Designing an antibody Fv against a DUF2188 protein

The target is a DUF2188 domain-containing protein from Candidatus Peregrinibacteria.

Target sequence: MWFKCTPQRFVSHRKHDDKWIVKLAGAQRAAAVTEKKVDAVDIGRDIARRNKEELVIKDMKGRIQQKDSYGHDPRNISG

Starting Fv, numbered sequentially along each chain: VH: EVQLVESGGGLVQPGGSLRLSCAASGYTFTDHRTHWVRQAPGKGLEWIGGINPDTGIPIFSPKFKGRFTISADTSKNTAYLQMNSLRAEDTAVYYCARDNSYSSLEYWGQGTLVTVSS VL: DIQMTQSPSSLSASVGDRVTITCRASSSIYSRLLHWYQQKPGKAPKLLIYSASTLQSGVPSRFSGSRSGTDFTLTISSLQPEDFATYYCQQSFGNRTFGQGTKVEIK

Modelled complex:
């Protein structure tokens, strides 16, 4: 049995209309389309935290700039 | 002081064309999207579209794509709304507005009236 | 596109009244992308509240915004004579749409 990887939520730039999209890998539809990157990042992070995903933020050239994992809940971090 | 001044409104016959200008001052023009919003007499606000002057790439409400185009001239700090194949229902006050970092429309011009009538 | 349904379409109120205006989104949106504008007759709209609950600079504290589910609410805690105007919500999620507006009139 193949255990599954943490789902990836992408924040990427859409060139034809100069907007930013928030999309789960493999999904047909974006969860969000925003005019500004900062809005897409904030929305994407909120979704990824809630759904325990990895947030992958790309730059305007499609290069990965940042990955933040929320698929591992850091319960009992202190102590 | 941030200012936006629309111009180019007037009376035009159905089927005609008109170009509106939005002259911007008091801020770095390429740092903000400029948007066009219209309001027919006695009616609500309707977003037409906008442009990021840094990329030159416009966005549109689907309702207006095809008949209207949006452009910007960064050397003049001016955005334009080109309206073609005008109809009576395009009669409205046309505003330009500047966004902010939260994508709200923070600054507005005072509007320019377009009347489409035979 | 996401439709914003404002209610009521108009209301009559007296100075000092508490006024509540609601925008309902046709699908889930983030508060960050919901904004409120005030417009007086013959004037351009004025940004009042952005990101659902943050007051624009210079807006009196009697204005507030809140959210419950897909309902976004603008509240004026004690209506003043200068508050008689039309109020619009706008979402900037995907393609921008305004609510139909709510006209607040003197009773």
């Amino acid at each position: 049995m193949w255990f599954k990887c943490t789902p990836q939520r992408f924040v990427s730039h859409r060139k034809h209309d100069d907007k930013w999209i928030v999309k789960l890998a493999g999904a047909q539809r974006a969860a969000a389309v925003t005019e500004k990157k900062v809005d897409a990042v904030d929305i994407g992070r909120d979704i990824a935290r809630r759904n325990k995903e990895e947030l992958v933020i790309k730059d305007m050239k499609g290069r990965i700039q940042q990955k933040d994992s929320y698929g591992h809940d850091p319960r009992n971090i202190s102590g | 002081e941030v200012q936006l001044v629309e111009s180019g409104g007037g009376l035009v016959q159905p089927g005609g064309s008109l170009r509106l200008s939005c002259a911007a001052s008091g801020y770095t023009f390429t740092d903000h999207r400029t948007h066009w919003v219209r309001q027919a007499p006695g009616k609500g606000l309707e977003w037409i579209g906008g442009i990021n002057p840094d990329t030159g790439i416009p966005i549109f409400s689907p309702k207006f794509k095809g008949r209207f185009t949006i452009s910007a001239d960064t050397s003049k700090n001016t955005a334009y709304l080109q309206m073609n194949s005008l109809r009576a229902e395009d009669t409205a006050v046309y505003y330009c507005a500047r966004d902010n970092s939260y994508s709200s429309l923070e600054y507005w011009g005072q509007g320019t009236l377009v009347t489409v009538s035979s | 596109d996401i439709q914003m349904t404002q209610s009521p379409s108009s209301l009559s109120a007296s100075v000092g009244d508490r006024v509540t205006i609601t925008c309902r989104a046709s699908s889930s949106i983030y508060s960050r992308l919901l904004h409120w504008y005030q417009q007086k007759p013959g004037k351009a709209p004025k940004l009042l509240i952005y990101s659902a609950s943050t007051l624009q600079s210079g807006v009196p504290s009697r204005f507030s915004g809140s959210r419950s589910g897909t309902d976004f609410t603008l509240t004026i805690s004690s209506l003043q004579p200068e508050d008689f105007a039309t109020y619009y919500c706008q979402q900037s999620f995907g393609n921008r749409t305004f609510g139909q507006g709510t006209k607040v009139e003197i009773k």

The structures and the effects of every mutation are computed predictions, not measurements.

What's the likely effect of heavy-chain R33E/I57W? Likely a large loss in binding. R33, in CDR-H1, forms a salt bridge with target D18 and hydrogen bonds to the target backbone at D18 and E35, while I57 rests against target D17 and D18. The variant has no reliable pose. Glutamate plausibly repels this acidic patch, though the bulky tryptophan may share the blame.

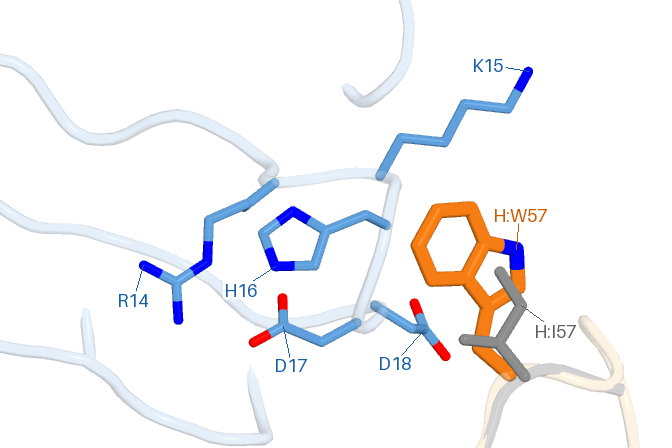
Heavy-chain I57W overlaid on the earlier pose near target H16, D17 and D18, with the old side chain gray, the new one orange and the target blue. The close-ups each come from a single predicted structure, whose polar contacts are dashed; the text counts only contacts that most of the models share.

Would the Fv bind better or worse after heavy-chain T55G/I59V? Much worse, the prediction says, and with no settled pose. In CDR-H2, glycine removes the T55 side chain that hydrogen bonds to target D18, and valine shortens the reach of I59 toward target D17, K19 and E35. Either loss could matter.

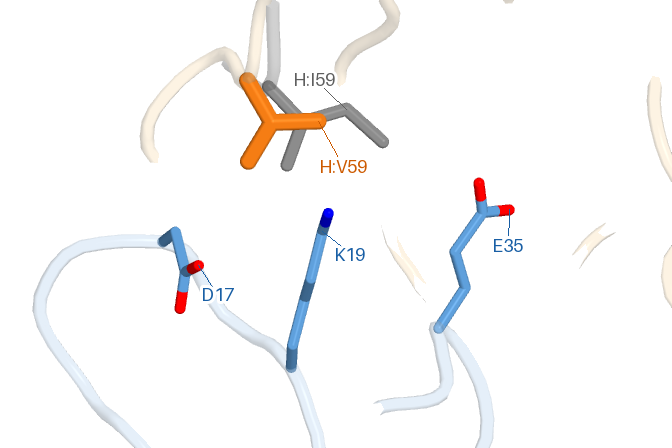
Heavy-chain I59V on the earlier pose, with target D17, K19 and E35.

Does heavy-chain S101F with light-chain Y30Q strengthen binding? No, predicted binding gets far weaker, and the placement becomes uncertain. S101 only grazes target K36, V38 and D39, where a phenyl ring may not fit. Glutamine also removes the ring that Y30 lays against target I43 and I47.

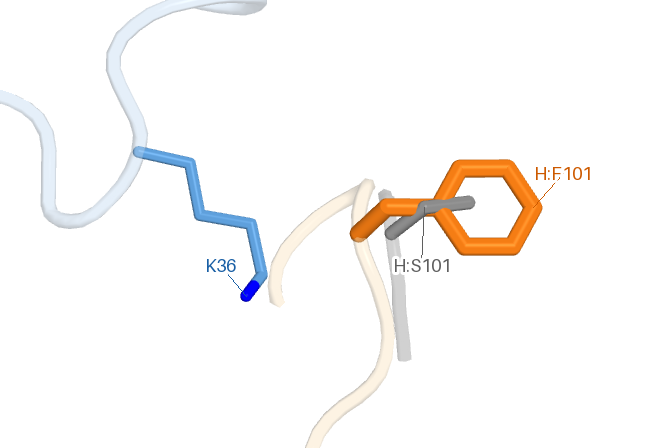
Heavy-chain S101F on the earlier pose, with target K36.

Can you tell me whether binding gets worse or better with heavy-chain R33K and light-chain F93V? Far worse, by prediction, with no dependable pose. Lysine keeps the charge but probably cannot reproduce arginine's several bonds to target D18 and E35. Valine, meanwhile, offers less surface to target A32 than phenylalanine does.

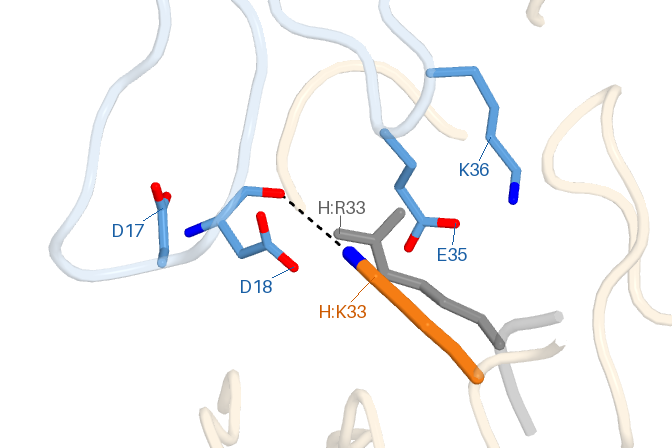
Heavy-chain R33K with target D17, D18, E35 and K36.

What should we expect from heavy-chain D99R with light-chain R96W? A large predicted loss in binding. D99 sits near the like-charged target E35 but pairs with target K36, and R96 pairs with that same E35. The variant cannot be placed with confidence, perhaps because it gives up both salt bridges.

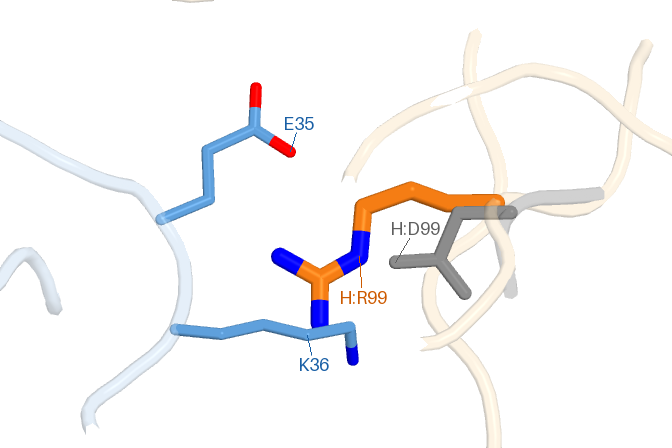
Heavy-chain D99R on the earlier pose, with target E35 and K36.

Would binding be better or worse after heavy-chain N100S with light-chain Y30N? Better, as modelled, and this becomes the working design. S100 brushes target K36, as the asparagine does, and also target D39. N30 trades tyrosine's packing for slight contact with target A31, I43 and I47.

These faint contacts explain little, so the gain may lie elsewhere. Heavy-chain R33 gains a salt bridge and heavy-chain H35 a hydrogen bond to target E35, and the backbone of heavy-chain Y102 bonds to target D39. In exchange, light-chain R32 lets go of target D39, and heavy-chain I59 of target E35.

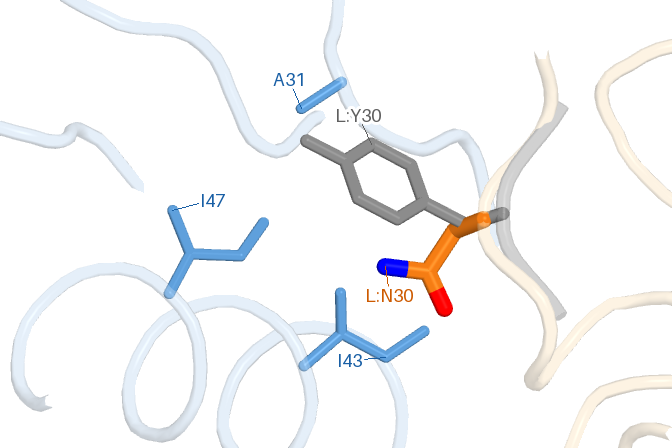
Light-chain Y30N on the variant's pose, with target A31, I43 and I47.

Does heavy-chain T55A with light-chain F93Y strengthen binding? No, computed binding is far weaker. Alanine loses the hydrogen bond to target D18 and hardly reaches it. Tyrosine keeps phenylalanine's contacts with target A32 and V33 but drops those with R29 and A30. Heavy-chain Y102 also loses its bonds to target D39 and D42, so no single cause stands out.

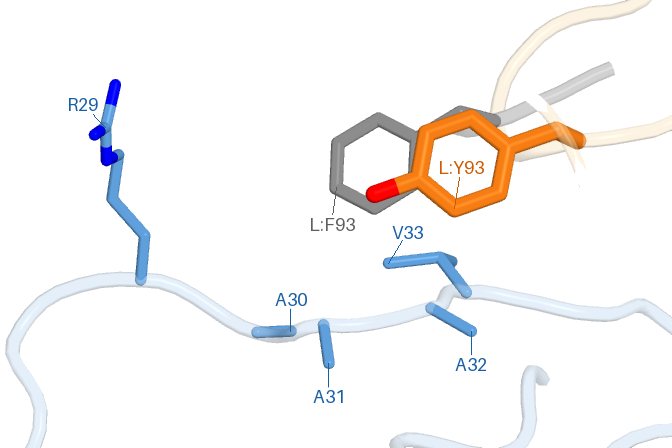
Light-chain F93Y with target R29 through V33.

Does binding get worse or better with light-chain N30L/G94I? Much worse, in the prediction, and no clear pose emerges. N30 only skims target A31, I43 and I47, while the backbone of G94 bonds to target K19. A branched side chain in place of glycine may distort CDR-L3, although the leucine's effect cannot be separated out.

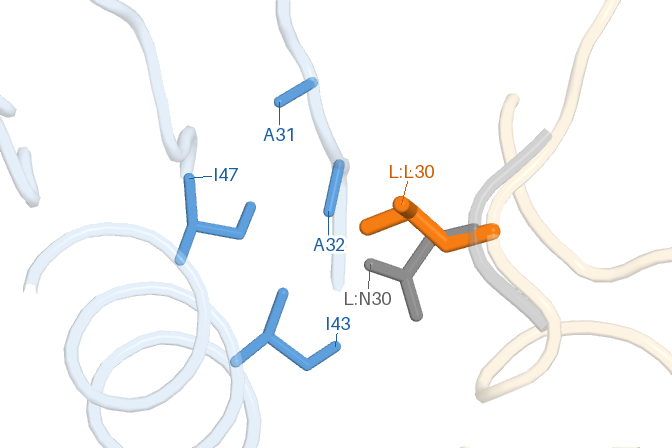
Light-chain N30L on the earlier pose, with target A31, A32, I43 and I47.

What's the likely effect of heavy-chain Y102D with light-chain S92R? A predicted gain in binding, and both mutations join the working design. Y102 lies against the target helix at D39, D42 and I43, whereas aspartate makes no lasting contact. But where S92 scarcely meets target V33, arginine forms a salt bridge with target D39, which may repay the loss.

Heavy-chain S100 and S103 also gain hydrogen bonds to target K36 and D39, respectively, while the recently acquired links from heavy-chain R33 and H35 to target E35 disappear.

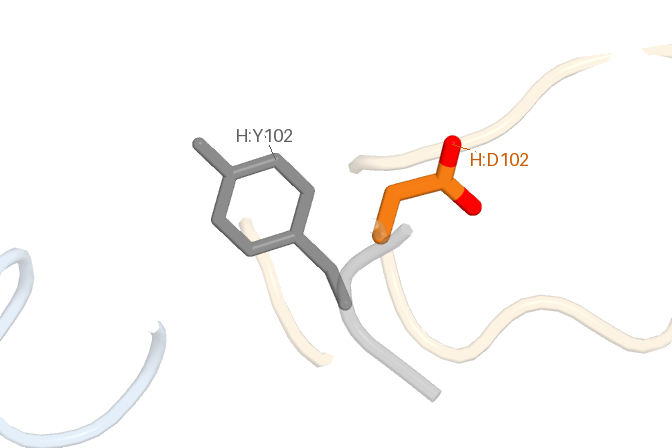
Heavy-chain Y102D on the variant's pose, with no target residue near enough to draw.

Would the Fv bind better or worse after heavy-chain N52E with light-chain R32K? Far worse, as computed, with the pose left unresolved. N52 hydrogen bonds to target D18, so glutamate would put one acid beside another. R32 now lies along target D42 and I43, and lysine may not match that packing.

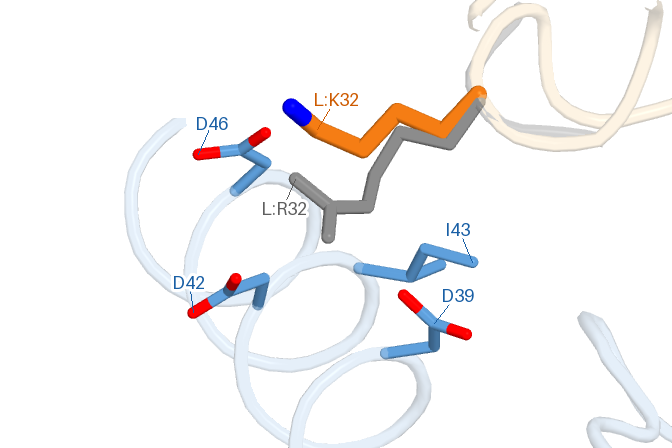
Light-chain R32K on the earlier pose, with target D39, D42, I43 and D46.

Does heavy-chain L105F with light-chain G94A strengthen binding? No, it is predicted to weaken greatly. Neither leucine nor phenylalanine at 105 keeps contact with the target. G94 now makes a backbone-to-backbone hydrogen bond with target V33; alanine instead leans on that valine and bonds through its backbone to target K19. The pose shifts, and heavy-chain N52 loses its bond to target D18. Even a methyl group may be too much here, though an indirect effect of F105 remains possible.

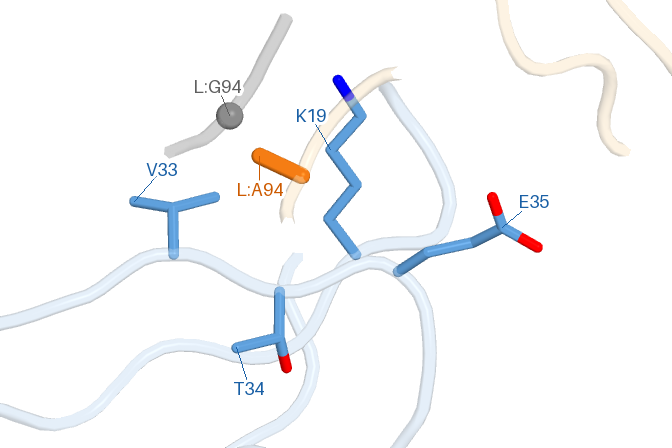
Light-chain G94A with target K19, V33, T34 and E35.

Can you say whether binding gets worse or better with heavy-chain S103Y and light-chain G94V? Much worse is the prediction, without a trustworthy pose. Both small residues make hydrogen bonds, S103 to target D39 and G94 to target V33, and larger ones probably obstruct that close approach.

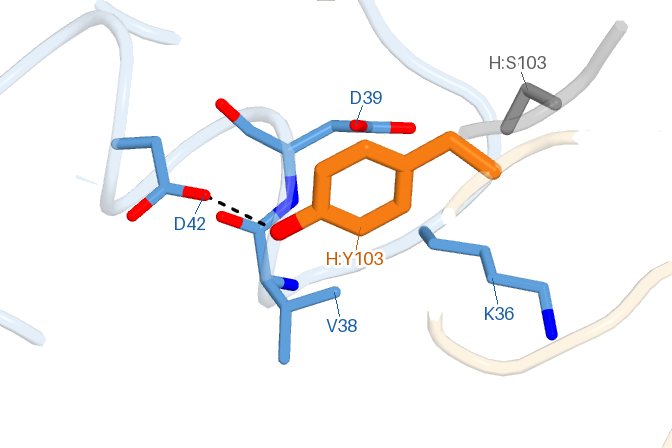
Heavy-chain S103Y with target K36, V38, D39 and D42.

What is likely to follow from heavy-chain S103A with light-chain R32P? A steep drop in expected binding, and no firm placement. Alanine lacks the hydroxyl that bonds to target D39. Proline removes the long side chain covering target D42 and I43 and may also bend CDR-L1.

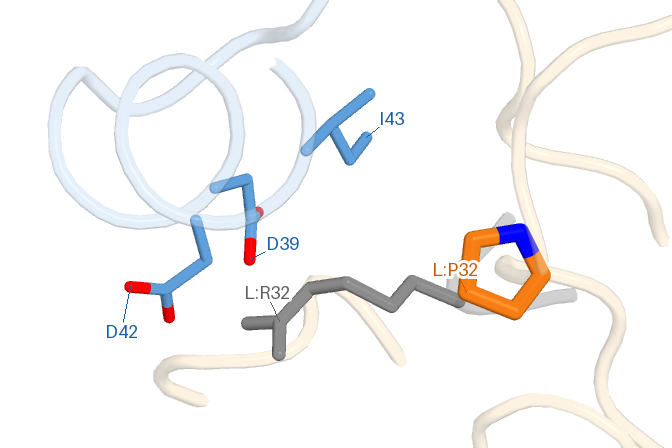
Light-chain R32P on the earlier pose, with target D39, D42 and I43.

Would binding be better or worse after light-chain R32Y/G94N? Far worse, as modelled. With no reliable pose, we can only infer why: tyrosine takes a positive charge away from the acidic face of the target helix, and asparagine may disturb the backbone pairing with target V33.

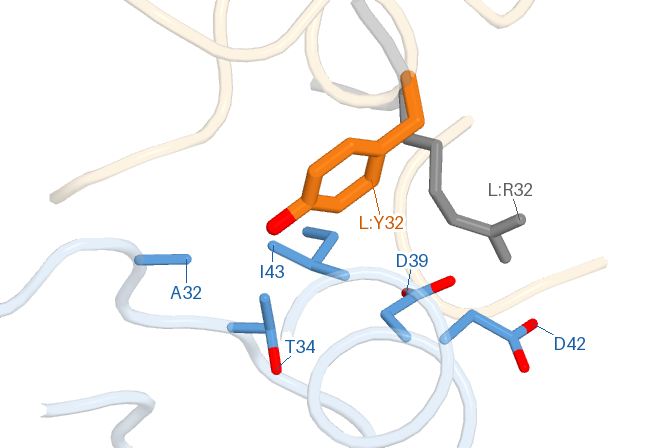
Light-chain R32Y on the earlier pose, near target D39, D42 and I43.

Does heavy-chain T55V/I57L strengthen binding? No, predicted binding falls sharply, and the pose is in doubt. Valine resembles threonine in shape but has no hydroxyl to offer target D18, and leucine moves the branch of the side chain resting on target D17 and D18. Keeping the size is apparently not enough.

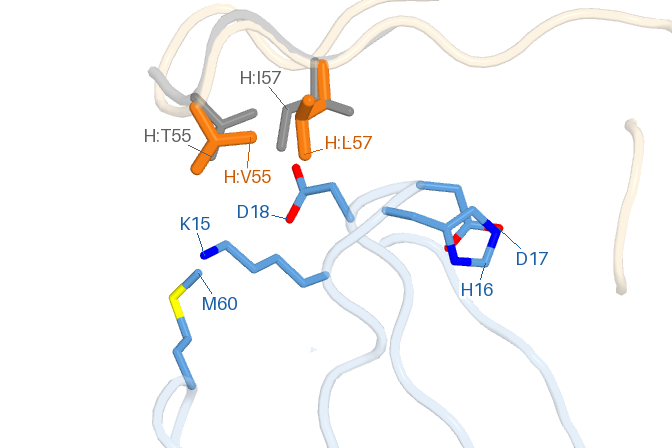
Heavy-chain T55V/I57L on the earlier pose, near target K15 through D18.

Can you tell me whether binding gets worse or better with heavy-chain I59L and light-chain G94S? Much worse, by prediction. Leucine keeps target K19 and E35 but exchanges D17 for D18. Serine still bonds to the backbone of target V33, though no longer backbone to backbone. As in the variant carrying light-chain G94A, the pose moves and heavy-chain N52 loses target D18, which points toward the glycine without proving it responsible.

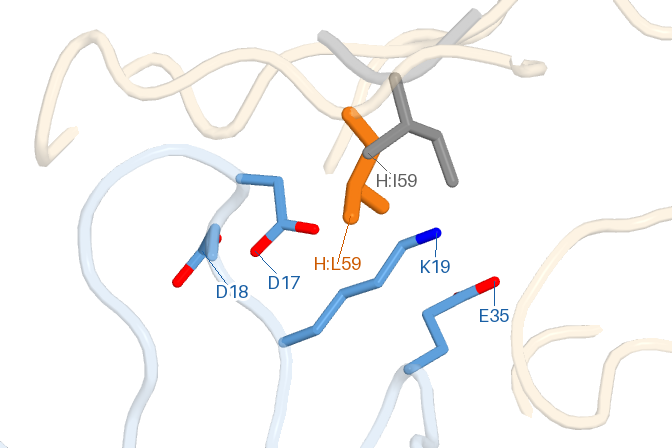
Heavy-chain I59L with target D17, D18, K19 and E35.

The best design overall carries heavy-chain N100S/Y102D and light-chain Y30N/S92R. It is predicted to bind far better than the start, with moderate confidence in the modelled interface.

Final sequence: VH: EVQLVESGGGLVQPGGSLRLSCAASGYTFTDHRTHWVRQAPGKGLEWIGGINPDTGIPIFSPKFKGRFTISADTSKNTAYLQMNSLRAEDTAVYYCARDSSDSSLEYWGQGTLVTVSS VL: DIQMTQSPSSLSASVGDRVTITCRASSSINSRLLHWYQQKPGKAPKLLIYSASTLQSGVPSRFSGSRSGTDFTLTISSLQPEDFATYYCQQRFGNRTFGQGTKVEIK

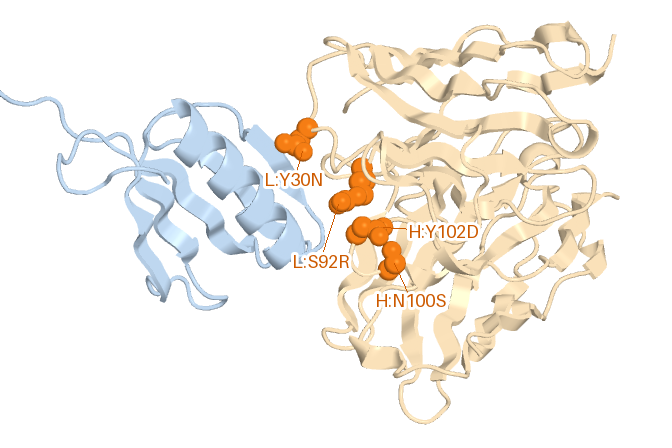
The whole final complex, with the target pale blue, the Fv pale orange and the mutated side chains as orange spheres.

So what does this target want from a binder? The predictions favor complementary charges: arginines at heavy-chain 33, light-chain 96 and light-chain 92 for target D18, E35 and D39, respectively, and heavy-chain D99 for target K36. They favor small polar groups as well, with heavy-chain N52 and T55 bonding to target D18, heavy-chain S103 to target D39, and light-chain N95 to target K19.

For packing, they favor heavy-chain I57 and I59 around target D17 to K19, light-chain F93 over target A31 to V33, and light-chain N30, R32 and L33 around target I43. The tyrosines at light-chain 30 and heavy-chain 102 appear dispensable, given suitable accompanying mutations.

The predictions argue against acids near target D18, against losing the hydroxyls at heavy-chain 55 and 103, and against any side chain at light-chain 94. Because every variant pairs two mutations, each of these single-position preferences remains an inference.